Mutations at the interface between an antibody Fv and TsaE

The target was the tRNA threonylcarbamoyladenosine biosynthesis protein TsaE from Alphaproteobacteria: MDLKKNFQSKSAVNLFLKDFVNYIKAGHCIFLFGDLGVGKTYFSQQIIKSFTSEEFVSSPTYNIVNTYKYNDDVDILHCDLYRLNSYDEVLELGILDNLNKKILLVEWPNFLEKIIKDPIIFKINFGKTNYERDVIINLPKNFTMIEK

The starting Fv was: VH: EVQLQESGPSLVKPSQTLSLTCSVTGDSVTDRVWSWIRKFPGNKLEYMGYIDEEGRTGYHPSLKSRISITRDTSKNQYYLQLNSVTTEDTATYYCARQPLDYWGQGTSVTVSS VL: DIVLTQSPATLSVTPGDSVSLSCRASQSVYNQLHWYQQKSHESPRLLIKYITTSMSGIPSRFSGSGSGTDFTLSINSVETEDFGMYFCQQSMQPIPTFGGGTKLEIK

Folding the sequences together gives this model.
Amino acid sequence: MDLKKNFQSKSAVNLFLKDFVNYIKAGHCIFLFGDLGVGKTYFSQQIIKSFTSEEFVSSPTYNIVNTYKYNDDVDILHCDLYRLNSYDEVLELGILDNLNKKILLVEWPNFLEKIIKDPIIFKINFGKTNYERDVIINLPKNFTMIEK
Amino acid sequence: EVQLQESGPSLVKPSQTLSLTCSVTGDSVTDRVWSWIRKFPGNKLEYMGYIDEEGRTGYHPSLKSRISITRDTSKNQYYLQLNSVTTEDTATYYCARQPLDYWGQGTSVTVSS
Amino acid sequence: DIVLTQSPATLSVTPGDSVSLSCRASQSVYNQLHWYQQKSHESPRLLIKYITTSMSGIPSRFSGSGSGTDFTLSINSVETEDFGMYFCQQSMQPIPTFGGGTKLEIK
């Protein structure tokens, strides 16, 4: 199932993501695709802010993985895999351990595409204008999203 | 309107450092991802690297050991430094904004003794 | 790195001909494939983004198609202003790659 959204502003993105996170659960993996500069990190940071009430969310580009606590049982891992050279380096990060207790947000997810089955996929494109974003969200088969 | 303009030397000797400036008008060097691309004789394009909104950089693997991209927010400029050049670095150098929809005019650089 | 292979390397045509330029990716690039035109002494110009989306001001004779690994830029009824180099570019990676280019020249 695909959601197709056109966002005219960051405020529109924020409103959507605040609602969307209500359907994300432990065990979900979110892959973010898109051109450099399109806003993958911005989407990830807003998702994390919606879960954790953090006022500041740093980019994982230099640390590769940033970890946030959602509750006593669940961590949110924000990963940027761009700088990795191999799948073995991904394994060494331990991000695939205990996936049922994690929510993964992965920018540049090419090393995980063969491993993670049925992820939530954000495809973020520049729209007609420089401020506009066209986003396609591919949802997993068992994803429960109720349009109310 | 967004405009980018490259400036710097047109001739550099082998083993020296090539230093180029991109001057940006109509946009902020801190609000976008800014790139350097070069076109070799024979019409091959190579993406050299970028500097992002937070000042983080990424470089082409073949250039990592000798490339540096920096910026000066007060001048609204960003820079390319390429160390230890050889004649194989002879190219036209472009600055560009992601998603590569705005390009500078390009500056021709020859590396020669 | 994702290698983009363009063919033919040179295409000689008469104005009014319709042509197709090929770009093949070494692995799937999804919809992250873009086309550029570069005329002599000019900078590259983005023609089409995301396979099929024409940029503002691009003549309707230019169109893109394809999916996954095989992509085509079509020019219906080539005009004299169209001669020059054409490049495809992928944005699946932070350091993107360009194809080797196709030169469109007058016969």

Heavy and light chain residues carry the prefixes H: and L:, and target residues have none. Numbering runs sequentially along each chain, not by an antibody scheme. All structures and changes in binding described here were predicted by computation, and none was measured.

The site was mostly loops. The heavy chain gathered around L36 and reached S59, T61, Y62, R83, F126 and N130. The light chain met D35, the stretch from N125 to G127, E113, and the aromatic residues F33, Y82 and W108. Each variant was built on and compared with the current lead, initially the starting Fv.

The first variant combined L:Y50->T and L:P94->F. The tyrosine had hydrogen-bonded to D35 and the F126 backbone and lain against N125, while the proline rested on Y82 and W108. Predicted affinity was much lower, and no reliable binding pose emerged. Threonine may have been too short or phenylalanine too bulky, but their effects could not be separated.

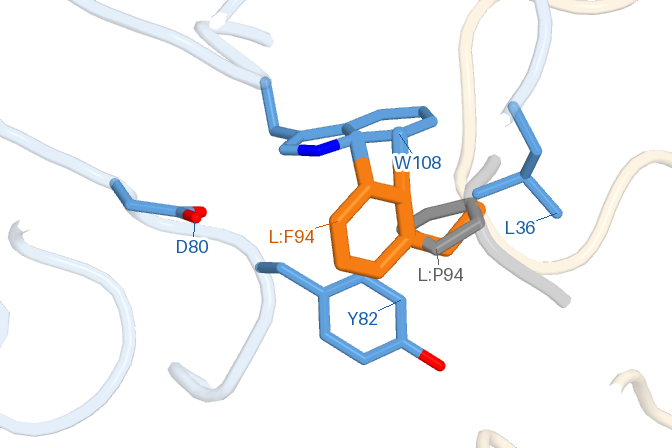
L:P94->F near L36, D80, Y82 and W108, with the old side chain gray, the new one orange and target residues blue. Each close-up shows one of several predicted models, with close polar atoms joined by dashes; a bond that most other predictions lack is treated as absent in the text.

L:Y30->L replaced a CDR-L1 tyrosine that hydrogen-bonded to E113. Predicted affinity was about the same, and the mutation was not kept. The leucine found no stable contact, suggesting that the E113 bond contributed little.

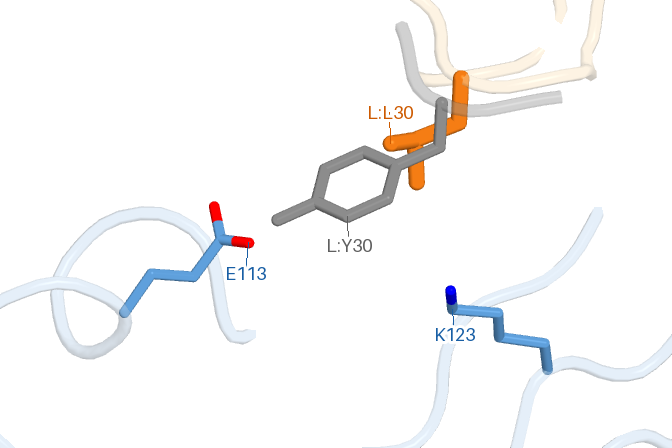
L:Y30->L with target residues E113 and K123.

L:P94->K changed only the CDR-L3 proline lying against Y82 and W108. The result was far lower predicted affinity, with no dependable pose. A flexible, charged lysine was probably a poor substitute for a compact ring that both stiffens a loop and fits against aromatic faces.

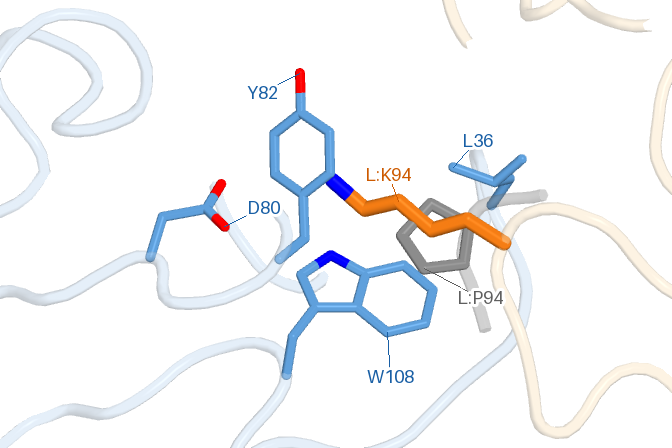
L:P94->K among target residues L36, D80, Y82 and W108.

Next came L:N31->D with L:S91->T. The asparagine had only grazed N125, and the serine had packed against and hydrogen-bonded to D35. Predicted affinity was higher, and this became the current lead. L:D31 now hydrogen-bonded to N125, while L:T91 kept the packing on D35 without the bond, and L:Y50 lost its D35 contacts. The carboxylate's bond or threonine's extra methyl may have outweighed those losses, though neither mutation was tested alone.

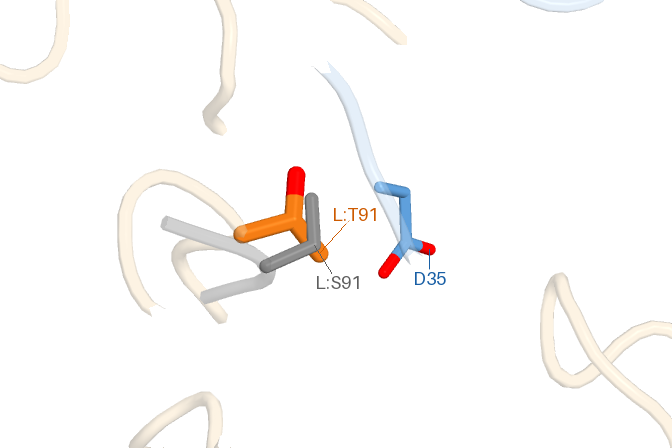
L:S91->T beside target residue D35.

H:V33->Y was paired with L:Y50->L. The valine had touched L36, and the tyrosine had covered N125 and F126 while bonding to the F126 backbone. This variant had lower predicted affinity. H:Y33 reached L36 and G37, but L:L50 merely brushed N125. Elsewhere, contacts appeared with F126, D35 and E113, and H:R56 let go of S59 and T61. Losing the light chain tyrosine was a plausible cause, although the larger H:Y33 may also have shifted the fit.

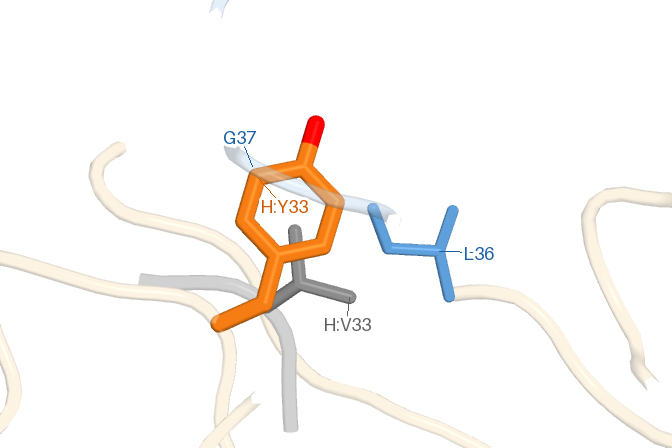
H:V33->Y with target residues L36 and G37.

H:R56->N shortened a CDR-H2 arginine that hydrogen-bonded to S59 and T61 and lay against T61 and Y62. Predicted affinity hardly moved, and the current lead stood. Asparagine made no lasting contact, so the arginine's interactions seemed dispensable, perhaps because they barely repaid the cost of ordering a long side chain.

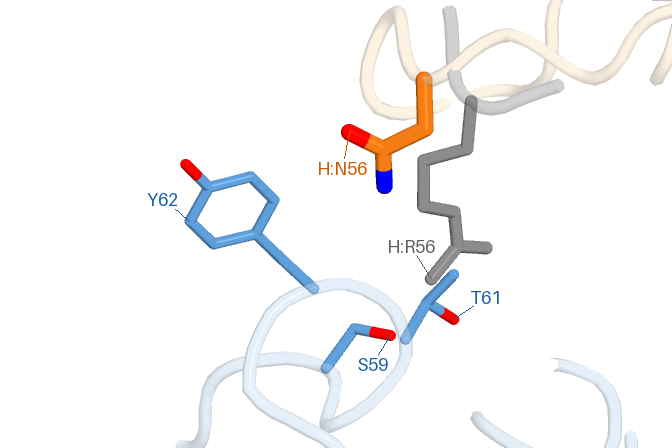
H:R56->N with target residues S59, T61 and Y62.

H:V33->T put a polar residue of similar shape where valine met L36. With predicted affinity essentially unchanged, valine stayed. Threonine only skimmed L36 and G37, H:Q98 gained a hydrogen bond to D35, and the H:T57 backbone lost its bond to R83. These changes may have cancelled out.

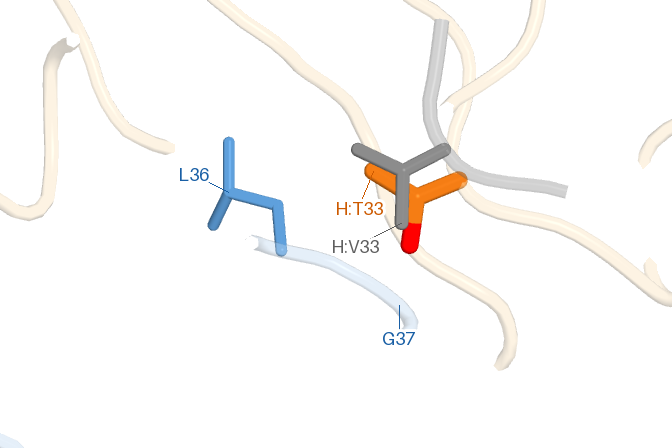
H:V33->T next to target residues L36 and G37.

H:Y50->I exchanged the CDR-H2 tyrosine that also packed against L36. Predicted affinity came out much lower, and the Fv could not be placed with confidence. Hydrophobicity alone was apparently insufficient, as a short, branched isoleucine probably could not fill the space of a flat ring.

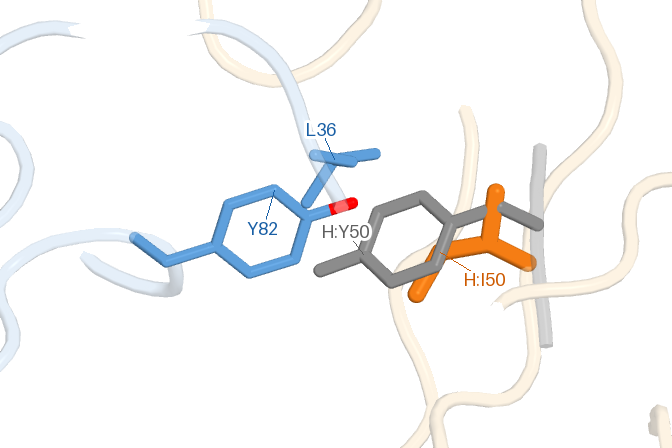
H:Y50->I with target residues L36 and Y82.

H:E53->P altered a glutamate in glancing contact with G37. It left predicted affinity about level and was not adopted. Proline had no persistent target contact, and this peripheral position seemed to need neither its charge nor much backbone freedom.

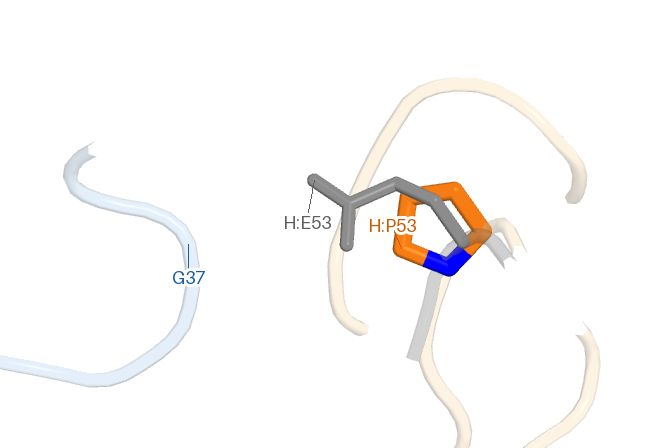
H:E53->P near target residue G37.

Another variant joined H:E54->P, at a residue that scarcely reached S59, with L:P94->E, at the proline on Y82 and W108. Predicted affinity was lower. H:P54 made no stable contact, and H:Y47 gained packing on L36. L:E94 still lay against both aromatics but brought its negative charge close to D80. Repulsion was a likely contributor, though the heavy chain mutation could share the blame. Since lysine had also fared badly, the position probably wanted proline's shape more than either charge.

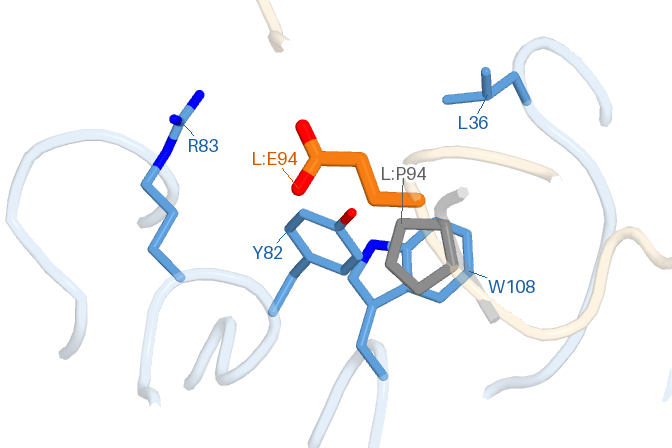
L:P94->E with target residues L36, Y82, R83 and W108.

L:Q32->N removed one methylene from a CDR-L1 glutamine that hydrogen-bonded to N125. This gave higher predicted affinity and was carried into the current lead. The shorter amide bonded to K123 instead, L:D31 formed a salt bridge with that lysine, and both L:Y50 and L:T91 gained hydrogen bonds to D35. The smaller residue seemingly let the light chain settle against both charged side chains.

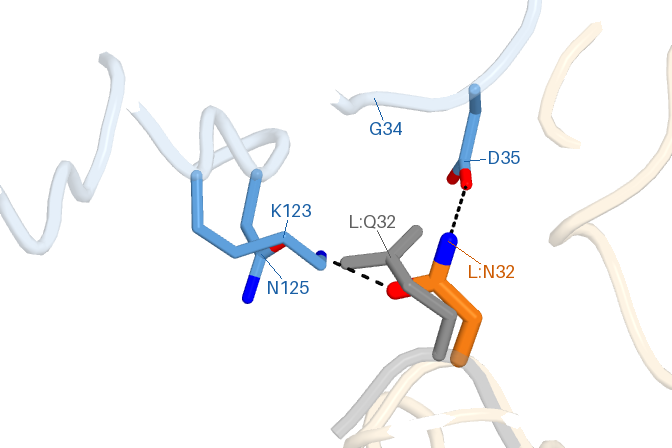
L:Q32->N with target residues G34, D35, K123 and N125.

H:T57->R and H:G58->M were made together. The threonine's backbone had bonded to R83, and the glycine had lightly touched Y82. The pair produced lower predicted affinity. The backbone bond moved to Y62, and methionine packed against Y82 and R83. These contacts did not explain the loss, though replacing glycine may have strained the backbone.

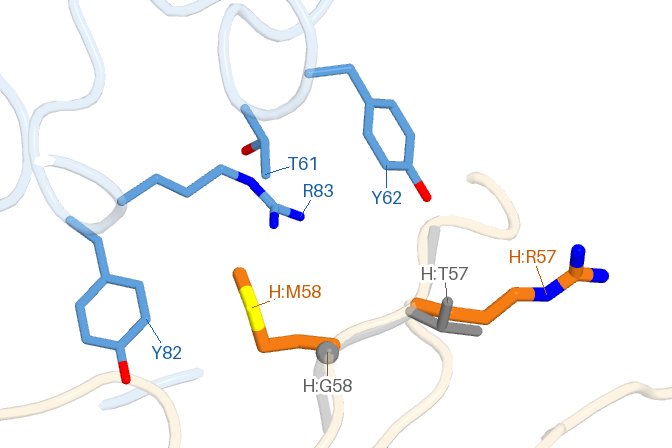
H:T57->R and H:G58->M near target residues T61, Y62, Y82 and R83, with the old binder laid onto the new pose.

H:Y50->F was combined with the framework mutation L:K49->R. The tyrosine then sat against L36 and Y82, and the lysine bonded to the G127 backbone. Predicted affinity was similar, so neither was retained. Phenylalanine preserved both contacts, while L:R49 leaned on F126 and, along with H:D101, bonded to N130. Set beside the isoleucine result, this suggested that the ring of H:Y50 mattered more than its hydroxyl.

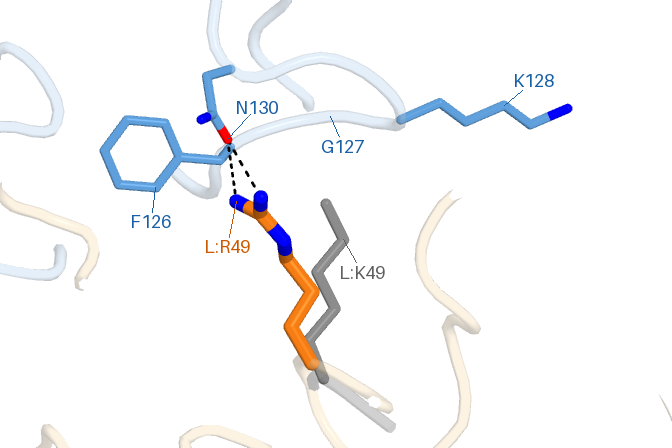
L:K49->R with target residues F126, G127, K128 and N130.

L:Y30->H and L:T91->V changed the tyrosine bonded to E113 and the threonine that packed against and bonded to D35. Here predicted affinity was lower. Histidine held no steady contact, and valine kept the packing but could not hydrogen-bond. L:H34 picked up a bond to D35, while L:D31 lost its bond to N125. A methyl in place of a hydroxyl beside a carboxylate may have been costly, but the histidine's share was unknown.

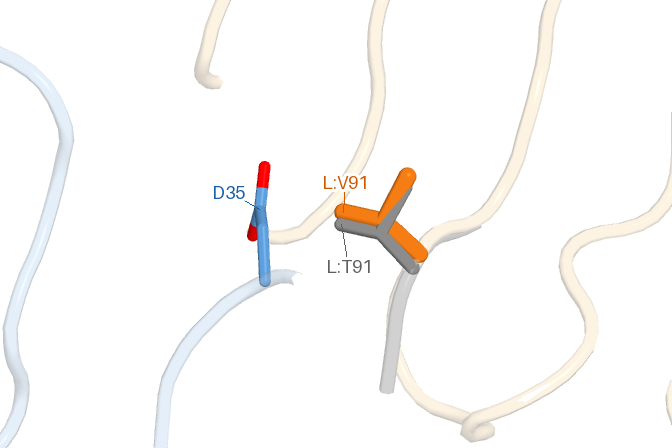
L:T91->V beside target residue D35.

H:V33->F came with L:Y50->L. The valine had contacted L36, and the tyrosine had spanned D35, N125 and F126, bonding to D35 and the F126 backbone. Predicted affinity was far lower, and no trustworthy pose was found. Leucine presumably could not replace both ring and hydroxyl. Every variant lacking L:Y50 had lost ground, although each also introduced an aromatic residue elsewhere.

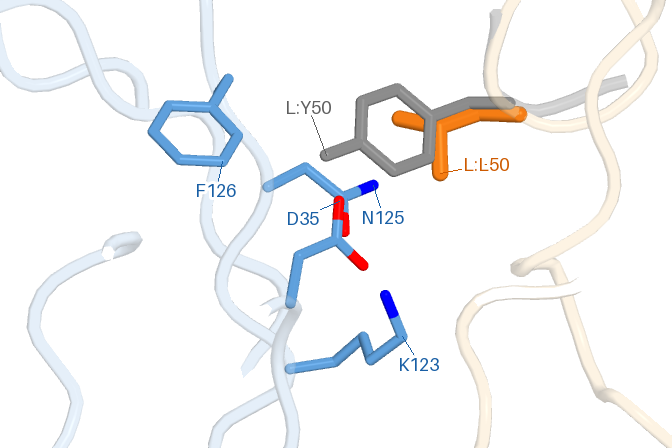
L:Y50->L near target residues D35, K123, N125 and F126, with the variant laid onto the earlier design's pose.

H:P99->Y and L:T91->R enlarged the CDR-H3 proline on F126 and the threonine bonded to D35. Much lower predicted affinity followed. Tyrosine still met F126, and arginine even formed a salt bridge with D35, but L:D31 and L:N32 both lost their hold on K123. The bulk of one or both new residues probably displaced CDR-L1, at a cost the new salt bridge did not cover.

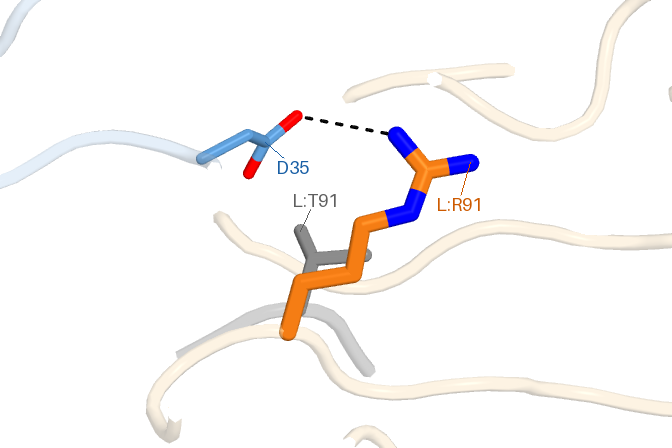
L:T91->R beside target residue D35.

L:Y30->L was then made in the current lead, where the tyrosine still bonded to E113. Predicted affinity was higher, and the mutation was kept. Leucine now packed against F33 and K123. It had been neutral in the starting Fv, so the intervening mutations had probably created its opportunity, perhaps through L:D31 and L:N32 holding K123 where leucine could reach its aliphatic stem.

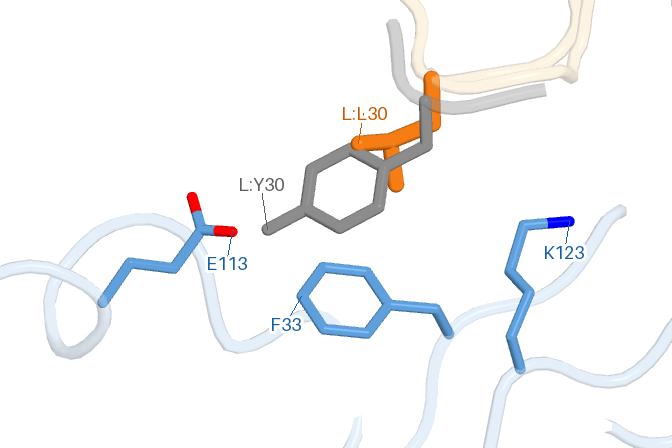
L:Y30->L with target residues F33, E113 and K123.

That variant was the best design overall: VH: EVQLQESGPSLVKPSQTLSLTCSVTGDSVTDRVWSWIRKFPGNKLEYMGYIDEEGRTGYHPSLKSRISITRDTSKNQYYLQLNSVTTEDTATYYCARQPLDYWGQGTSVTVSS VL: DIVLTQSPATLSVTPGDSVSLSCRASQSVLDNLHWYQQKSHESPRLLIKYITTSMSGIPSRFSGSGSGTDFTLSINSVETEDFGMYFCQQTMQPIPTFGGGTKLEIK

It carried L:Y30->L, L:N31->D, L:Q32->N and L:S91->T, with the heavy chain unchanged. Its predicted affinity was much higher than that of the starting Fv, and its interface was modelled with moderate confidence.

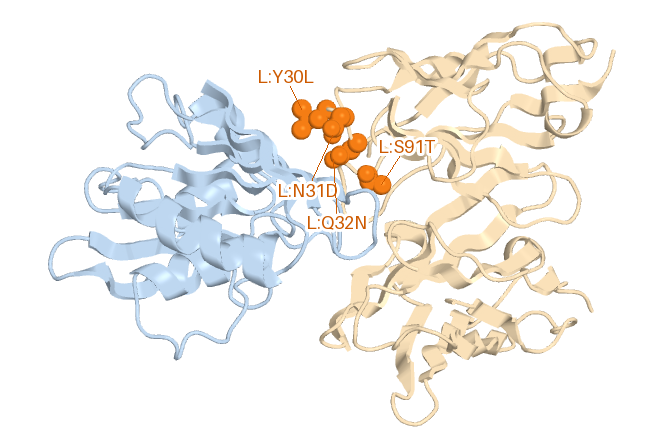
The whole final complex, with the target pale blue, the binder pale orange and the side chains that differ from the start as orange spheres.

The predictions favored a light chain that met K123, N125 and D35 with short side chains: aspartate at L:31, asparagine at L:32 and threonine at L:91. With those in place, they preferred leucine at L:30, joining L:M92 against F33. They also favored keeping proline at L:94 against Y82 and W108, an aromatic ring at H:50 against L36 and, on the evidence of paired mutations only, tyrosine at L:50 across D35, N125 and F126. H:53 and H:56 tolerated the substitutions tried, and H:33 accepted either valine or threonine.

The clearest things to avoid were lysine at L:94 and isoleucine at H:50. Paired mutations argued less firmly against glutamate or phenylalanine at L:94, valine or arginine at L:91, and added bulk at H:33, H:57, H:58 or H:99. In these models, TsaE rewarded compact, mutually supporting side chains around K123 and D35 more than larger ones reaching for extra contacts.